# Edits to a minibinder for a ubiquinone biosynthesis O-methyltransferase

A tryptophan stands out from a helix at this site on the ubiquinone biosynthesis O-methyltransferase of Actinomycetes, near an aspartate and a stretch of β-sheet. An 80-residue minibinder meets the site mainly through its fourth helix.

Target sequence: MKPGTVLDVGAGEGADAIWLAQQGWQVSAVDISQIAIDRAETAAHKASVKVQWIVADAREVSGEYDLVSAFYPVIQKNSDLFRHLCSLVKPGGTLLFVHHMPDPDKPRGHGPDFSKVMSAREALENLSPKWTIEKYEVIERGANSKHPYDELVRARKLA

Starting binder: PESILDRIYEGMSEKNEGRNPIKTHYNYYYEYGGNSNHPEVKKAKKRLAEFLRSKGYSEEEIKKVSMRVERRALRKYLLD

The two are predicted to dock like this:
């Protein structure tokens, strides 16, 4: 993929945003935590890269991006956040969405109610026909993982 | 001493041939699409852990390095 503009959603302490900048992307990175973004700014200066840091709820982000990337987001099924993230993708642009796969063999009640959090499969099912699925994969995280499988989605918005 | 994060960035940015355990794990994880059960991925992860232990890193630090290497390899895989 040719580098352009990217929104890194849930940037945390900035490791992914910094790496994207090193690959030639024009990076905007959003996280709710001021403390995490302060640390990310320090790390970016040490790495000699420029990132536009945004301390906000991702629903407050505006603009259009060639790439919107969300690794392990917590998106409530009944919120407008997923639709909003989709709206930030330019025509011909890409959405990356990576999330822990719900385990059908585990009973509900082992932790947070992930039945109310949008999975990557549900994100797929909620994409309009103007999106093409370029990659959908289930990968194994290993036997020791709290979440043994992840779902990977790469989707392209038609021009 | 250098932080574990600086070590990861160094290892990932080097254009080394085959003897960097960080780069080796990155390349195999990328090559096999994040399949942690693939024999070559397991072998590379074990070698990385042994290398980091020999440098005095704790098991928790080793786990952090492995997770960050894998996450980055996965992102590159998805962008390609």
């Amino acid at each position: 993929m040719k580098p352009g503009t990217v929104l890194d959603v849930g940037a945390g302490e900035g490791a992914d945003a910094i790496w994207l900048a090193q690959q030639g992307w024009q990076v905007s990175a959003v996280d709710i935590s001021q403390i995490a973004i302060d640390r990310a700014e320090t790390a970016a200066h040490k790495a000699s890269v420029k990132v536009q840091w945004i301390v906000a709820d991702a629903r407050e982000v505006s603009g259009e991006y060639d790439l919107v990337s969300a690794f392990y987001p917590v998106i409530q099924k009944n919120s407008d956040l997923f639709r909003h993230l989709c709206s930030l993708v330019k025509p011909g642009g890409t959405l990356l969405f990576v999330h822990h796969m719900p385990d059908p063999d585990k009973p509900r009640g082992h932790g947070p109610d992930f039945s109310k959090v949008m999975s990557a499969r549900e994100a797929l099912e909620n994409l309009s026909p103007k999106w093409t699925i370029e990659k959908y994969e289930v990968i194994e995280r290993g036997a020791n993982s709290k979440h043994p499988y992840d779902e990977l989605v790469r989707a392209r918005k038609l021009a | 001493p250098e932080s574990i994060l600086d070590r990861i960035y160094e290892g990932m940015s080097e254009k080394n041939e085959g003897r960097n355990p960080i780069k080796t794990h990155y390349n195999y994880y990328y090559e096999y699409g994040g399949n942690s059960n693939h024999p070559e991925v397991k072998k590379a992860k074990k070698r990385l852990a042994e290398f980091l232990r020999s440098k005095g890193y704790s098991e928790e630090e080793i786990k952090k390095v492995s997770m960050r290497v894998e996450r980055r390899a996965l992102r590159k895989y998805l962008l390609d």

Every structure and outcome here is computed, and none is measured in an experiment. Each round edits the running best, initially the starting binder.

## G to I at position 34, D to E at position 80

What's the likely effect of these loop edits? Likely no real change in predicted binding. I34 rests against the target's I139, which glycine only grazes, while binder position 80 stays at the fringe of the interface. Neither edit is kept.

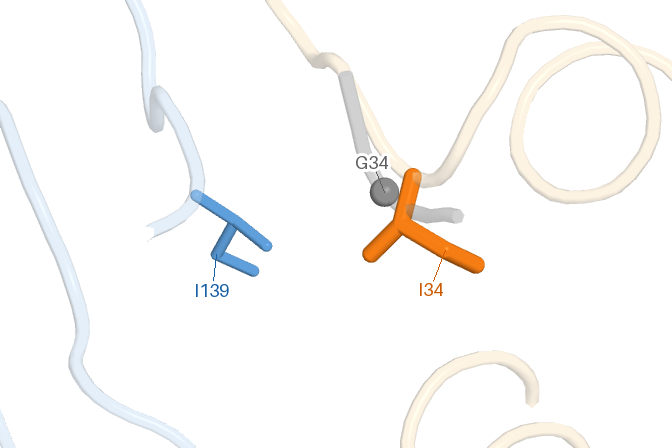
G to I at position 34, with the old residue gray, the new one orange and the target's I139 blue. The close-ups each come from a single predicted structure, whose polar contacts are dashed; the discussion ignores those that don't recur across predictions.

## Y to K at position 77

Would this variant bind more weakly than the running best, or more strongly? Probably neither; the predictions are roughly equal. On helix 4, lysine trades tyrosine's hydrogen bond and packing with target E137 for a salt bridge, apparently an even exchange. The backbone hydrogen bond to target K135 survives. The running best keeps Y77.

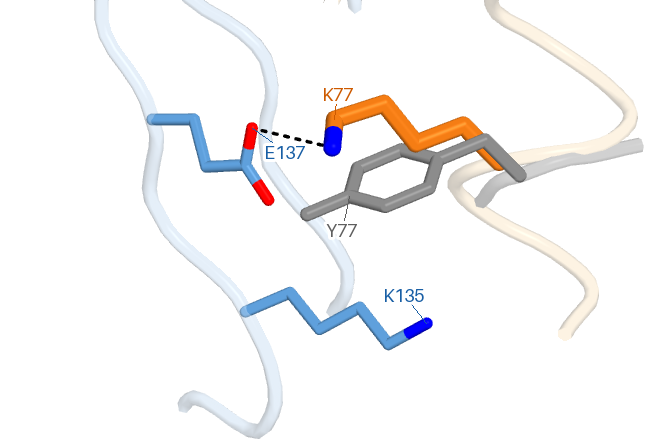
Y to K at position 77, beside target K135 and E137.

## L to Q at position 78

Is this edit affinity-enhancing, affinity-reducing or neutral? It is predicted to be strongly affinity-reducing. L78, on helix 4, lies against the target's strand residues L96 and L152, and its backbone hydrogen-bonds to R154. The variant cannot be placed reliably, plausibly because a polar amide suits this greasy patch poorly. L78 stays.

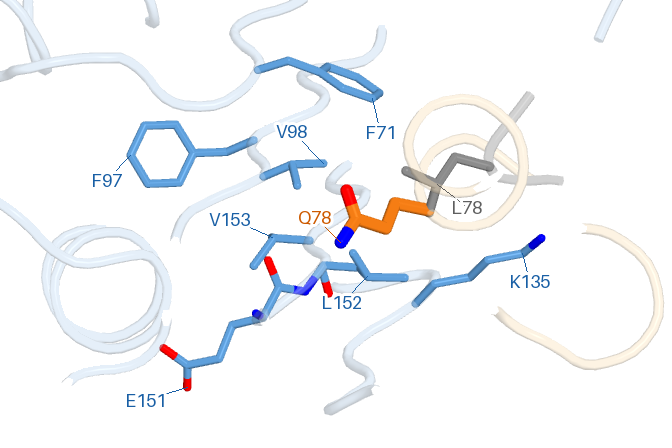
L to Q at position 78, overlaid on the earlier pose near target F71, V98 and L152.

## R to E at position 75

What happens to affinity when this charge is reversed? Predicted affinity falls steeply. From helix 4, R75 lies among the target's W19, L20 and F71, forming a salt bridge with D16 and a hydrogen bond with S69. The glutamate variant has no dependable binding arrangement, and repulsion from D16 is a likely reason. The edit is dropped.

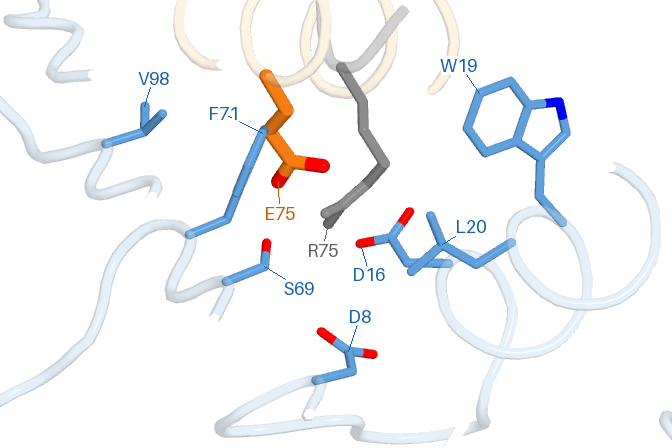
R to E at position 75, overlaid on the earlier pose among target D8, D16, W19 and F71.

## Y to V at position 9

What's the likely effect of this smaller side chain on helix 1? Predicted binding hardly moves. Tyrosine skims the target's A15 and I18, whereas valine settles against I18. Binder L5 also reaches target A43, and binder D6 pairs with target K46. The added contacts bring no evident benefit, and Y9 stays.

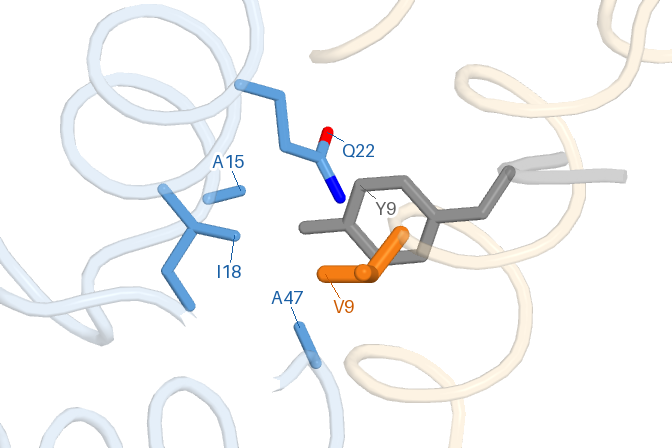
Y to V at position 9, near target A15, I18 and Q22.

## R to L at position 72

Would leucine here weaken binding or strengthen it? The prediction is much stronger binding. Arginine on this turn of helix 4 leans on the target's W19, while leucine touches both W19 and D16. A compact hydrocarbon probably covers this surface without the cost of partly burying a charge. Binder D6 and Y9 also gain contacts with target K46 and I18, respectively. This variant becomes the running best.

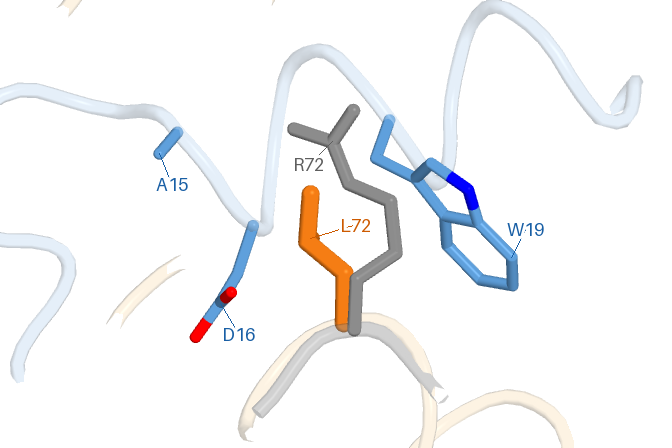
R to L at position 72, beside target A15, D16 and W19.

## E to Y at position 70, R to M at position 71

Do these helix 4 edits enhance affinity, reduce it or leave it alone? Together they reduce predicted affinity. The binder gives up salt bridges from E70 to target R141 and from R71 to target D16. Y70 instead meets the target's I139, R141 and D150, and M71 lies against its F71 and Y72. Lost charge pairing may be responsible, even though binder R68 now pairs with D16, but neither edit is isolated. Both are dropped.

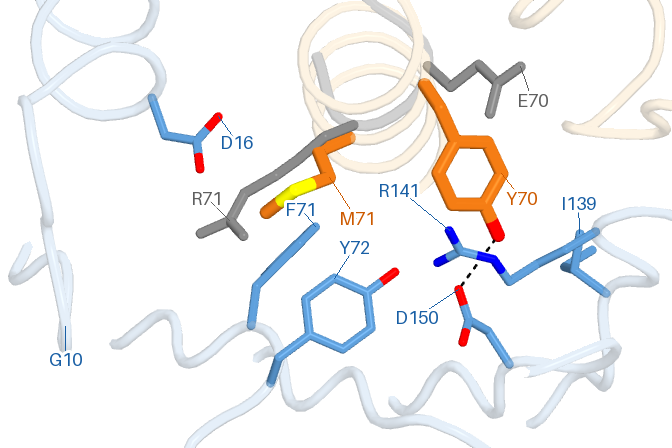
E to Y at position 70 and R to M at position 71, with target D16, F71, Y72, R141 and D150.

## R to I at position 68, R to K at position 75

What happens to affinity when both arginines are replaced? Predicted affinity rises. Position 68, on helix 4, exchanges a salt bridge to target E13 for nonpolar contact with A15. K75 loses the bridge that arginine makes to target D8 in the running best, but preserves the D16 bridge, the S69 hydrogen bond and the surrounding packing. Either edit could supply the gain, and both enter the running best.

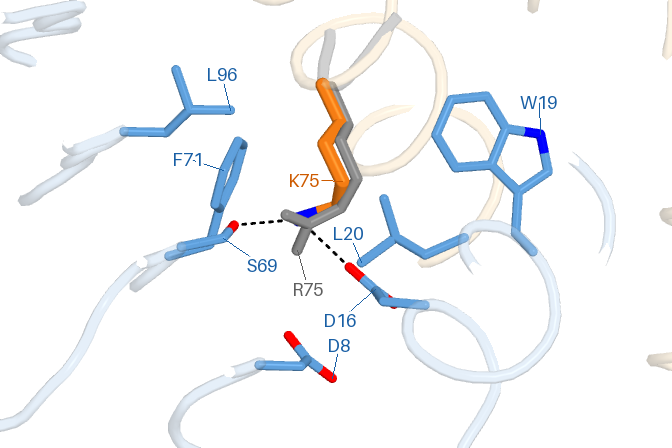
R to K at position 75, among target D8, D16, W19, S69 and F71.

## L to F at position 5

What's the likely effect of an aromatic ring here on helix 1? Likely no real change in modelled binding. Phenylalanine retains leucine's contact with target A15 and adds E13. Other contacts reshuffle, with binder I68 leaving A15 and binder Y9 exchanging its hydrogen bond there for packing. L5 stays.

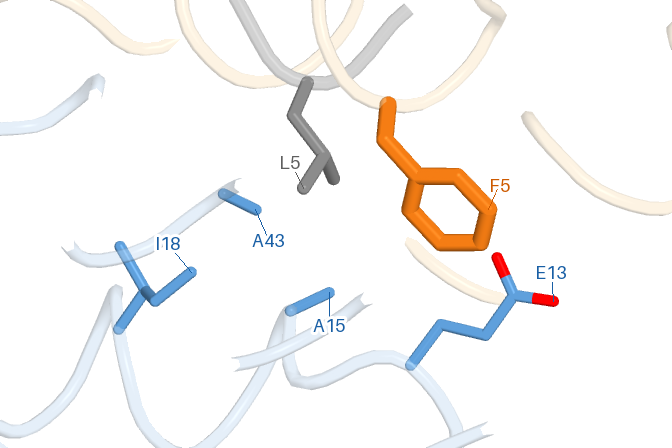
L to F at position 5, near target E13 and A15.

## L to R at position 72

Would restoring arginine make binding weaker or stronger? Much weaker, by prediction. R72 still touches target W19 and adds a hydrogen bond to the A15 backbone, but loses leucine's packing against D16. This supports the inference that nonpolar fit matters more here than an extra polar contact. L72 stays.

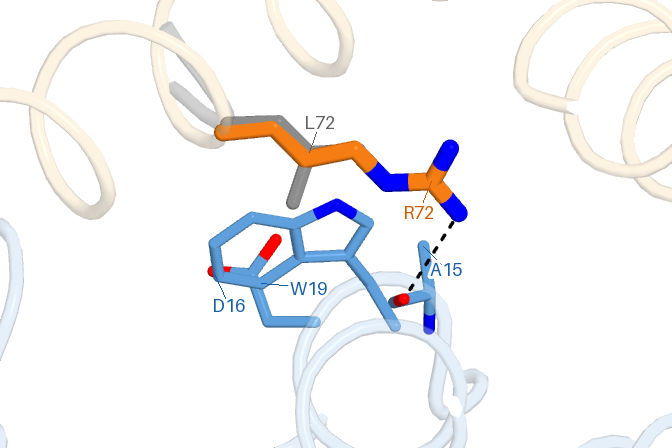
L to R at position 72, beside target A15, D16 and W19.

## L to P at position 5

Is proline here affinity-enhancing, affinity-reducing or neutral? It is predicted to be neutral. P5 touches the target's E13 and A43 in place of A15, while binder Y9 moves its contacts to target Q22 and A47. Proline often disrupts helices, but may be tolerated so near the start of one. The edit is not kept.

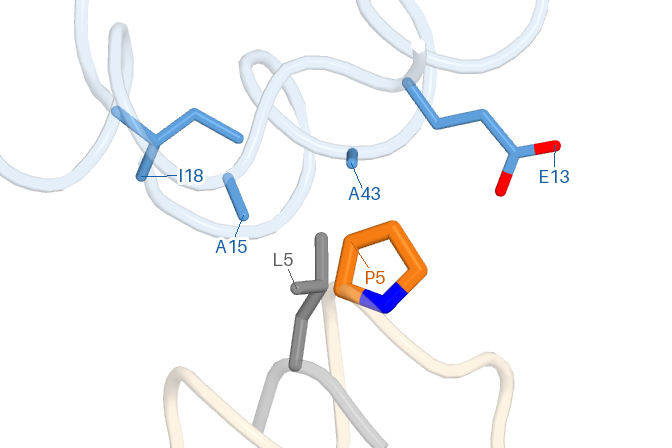
L to P at position 5, near target E13, A15 and A43.

## K to A at position 75, D to P at position 80

What happens to affinity with this pair? Computed affinity falls sharply. A75 still touches target W19 and F71 but cannot bond with D16 or S69. P80 gains contact with the target's M1, T94 and R154. The binder also shifts, and its Y9 and I68 lose their contacts. Removing lysine's charge and reach is a plausible cause, though proline may contribute. Both edits are dropped.

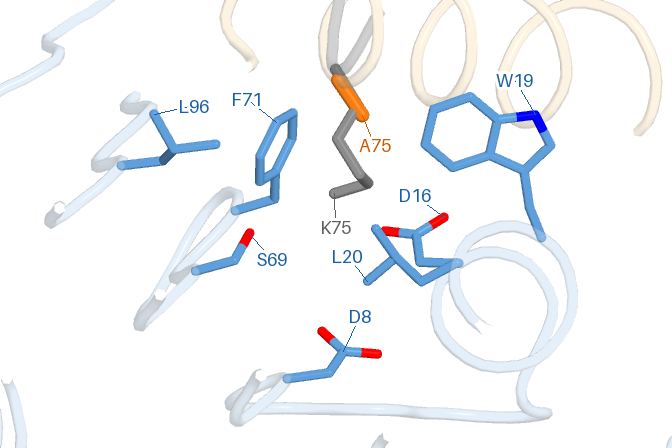
K to A at position 75, among target D16, W19, S69 and F71.

## L to V at position 72, K to H at position 75

What's the likely effect of these shorter side chains? Likely a loss in predicted binding. V72 touches the target's A15, D16 and W19. H75 keeps the hydrogen bond to target S69 but lacks the D16 salt bridge. A mostly uncharged histidine may substitute poorly for lysine, although valine's share cannot be separated. Neither is kept.

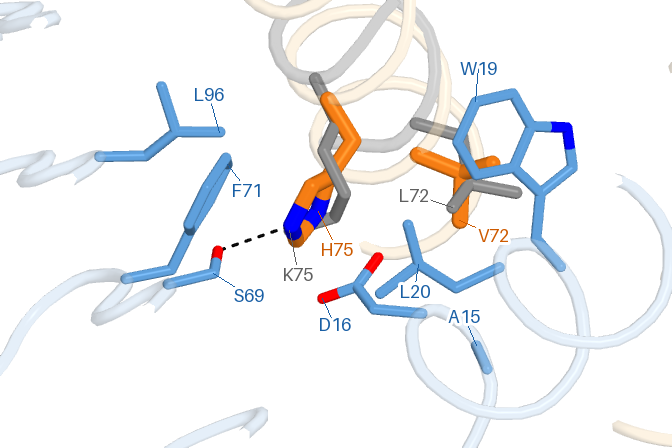
L to V at position 72 and K to H at position 75, with target D16, W19 and S69.

## R to Q at position 71, K to V at position 75

Would this variant bind more weakly or more strongly? More weakly, the prediction suggests. Q71 still hydrogen-bonds to target D16, and V75 touches target W19 and F71, but neither can form a salt bridge. Depriving D16 of these positive partners probably explains the joint loss. R71 and K75 stay.

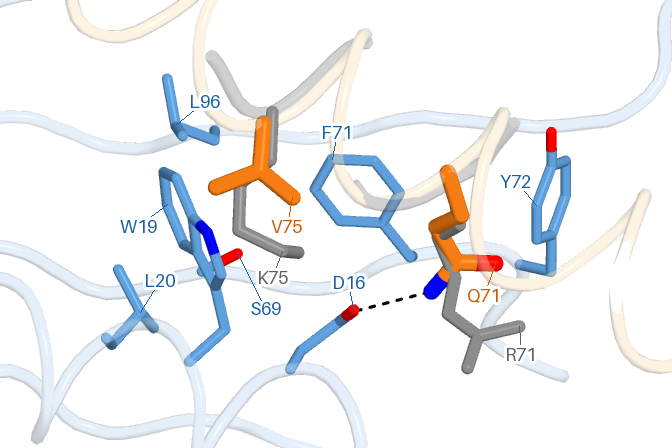
R to Q at position 71 and K to V at position 75, with target D16, W19 and F71.

## L to M at position 72

Does this conservative edit enhance affinity, reduce it or leave it alone? It reduces predicted affinity. Methionine maintains contact with target W19 but loses D16. Being hydrophobic seems insufficient, and leucine's branched shape may fit better. L72 stays.

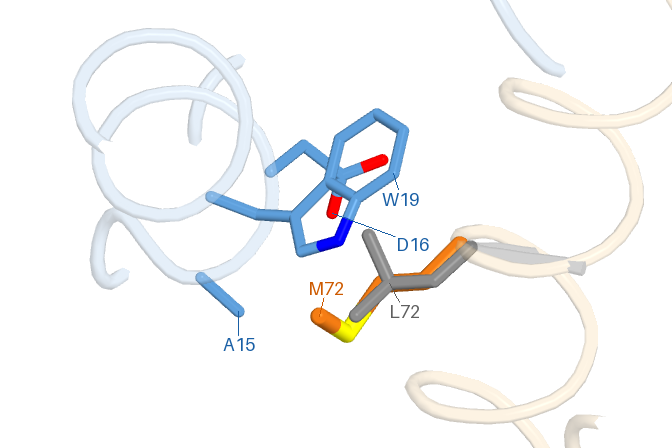
L to M at position 72, beside target A15, D16 and W19.

## Y to F at position 77

What happens to affinity when this hydroxyl is removed? Predicted affinity holds steady. The hydrogen bond to target E137 disappears, while the ring still rests on that residue and the backbone still bonds to target K135. The hydroxyl appears dispensable, but the edit offers no gain and is not kept.

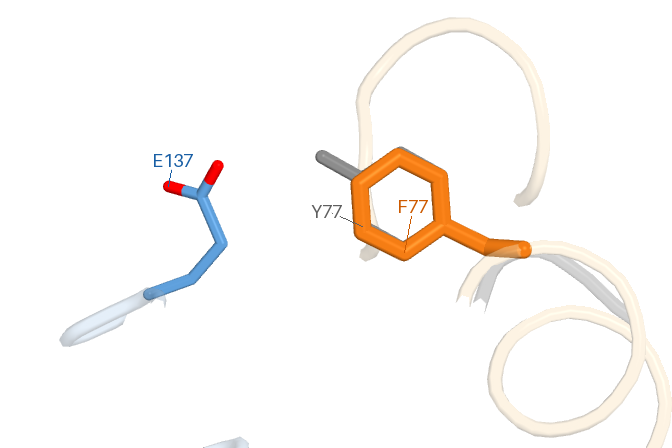
Y to F at position 77, beside target E137.

## The overall best and what this target wants

The best design carries R to I at position 68, R to L at position 72 and R to K at position 75. It is predicted to bind far better than the start, with a confidently modelled interface.

Final binder: PESILDRIYEGMSEKNEGRNPIKTHYNYYYEYGGNSNHPEVKKAKKRLAEFLRSKGYSEEEIKKVSMIVERLALKKYLLD

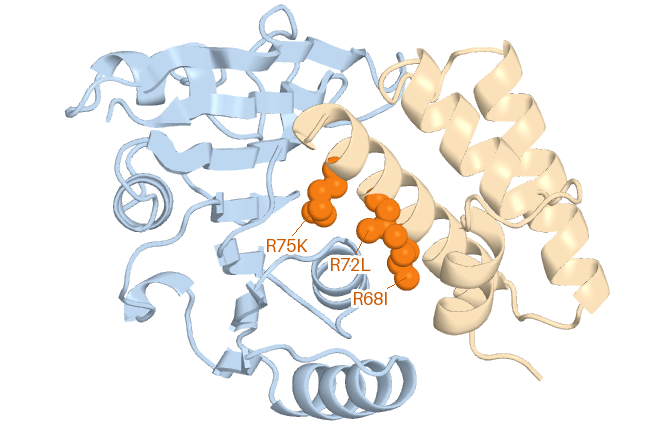
The final complex, with the target pale blue, the binder pale orange and side chains that differ from the start as orange spheres.

The predictions favor an interface carried by binder helix 4. They prefer leucine at position 72, against target W19 and D16, and leucine at position 78, against target L96 and L152. At position 75 they favor a long, positive side chain that passes target W19 and F71 to reach D16 and S69. Support for binder I68, E70 and R71, and for lysine over arginine at 75, comes only from paired edits.

Binder positions 5, 9, 34 and 77 tolerate the replacements tried, as position 80 does glutamate. The predictions argue against arginine or methionine at 72, glutamine at 78, an acid at 75, and combinations that remove the positive charges at 71 or 75 beside the target's D16.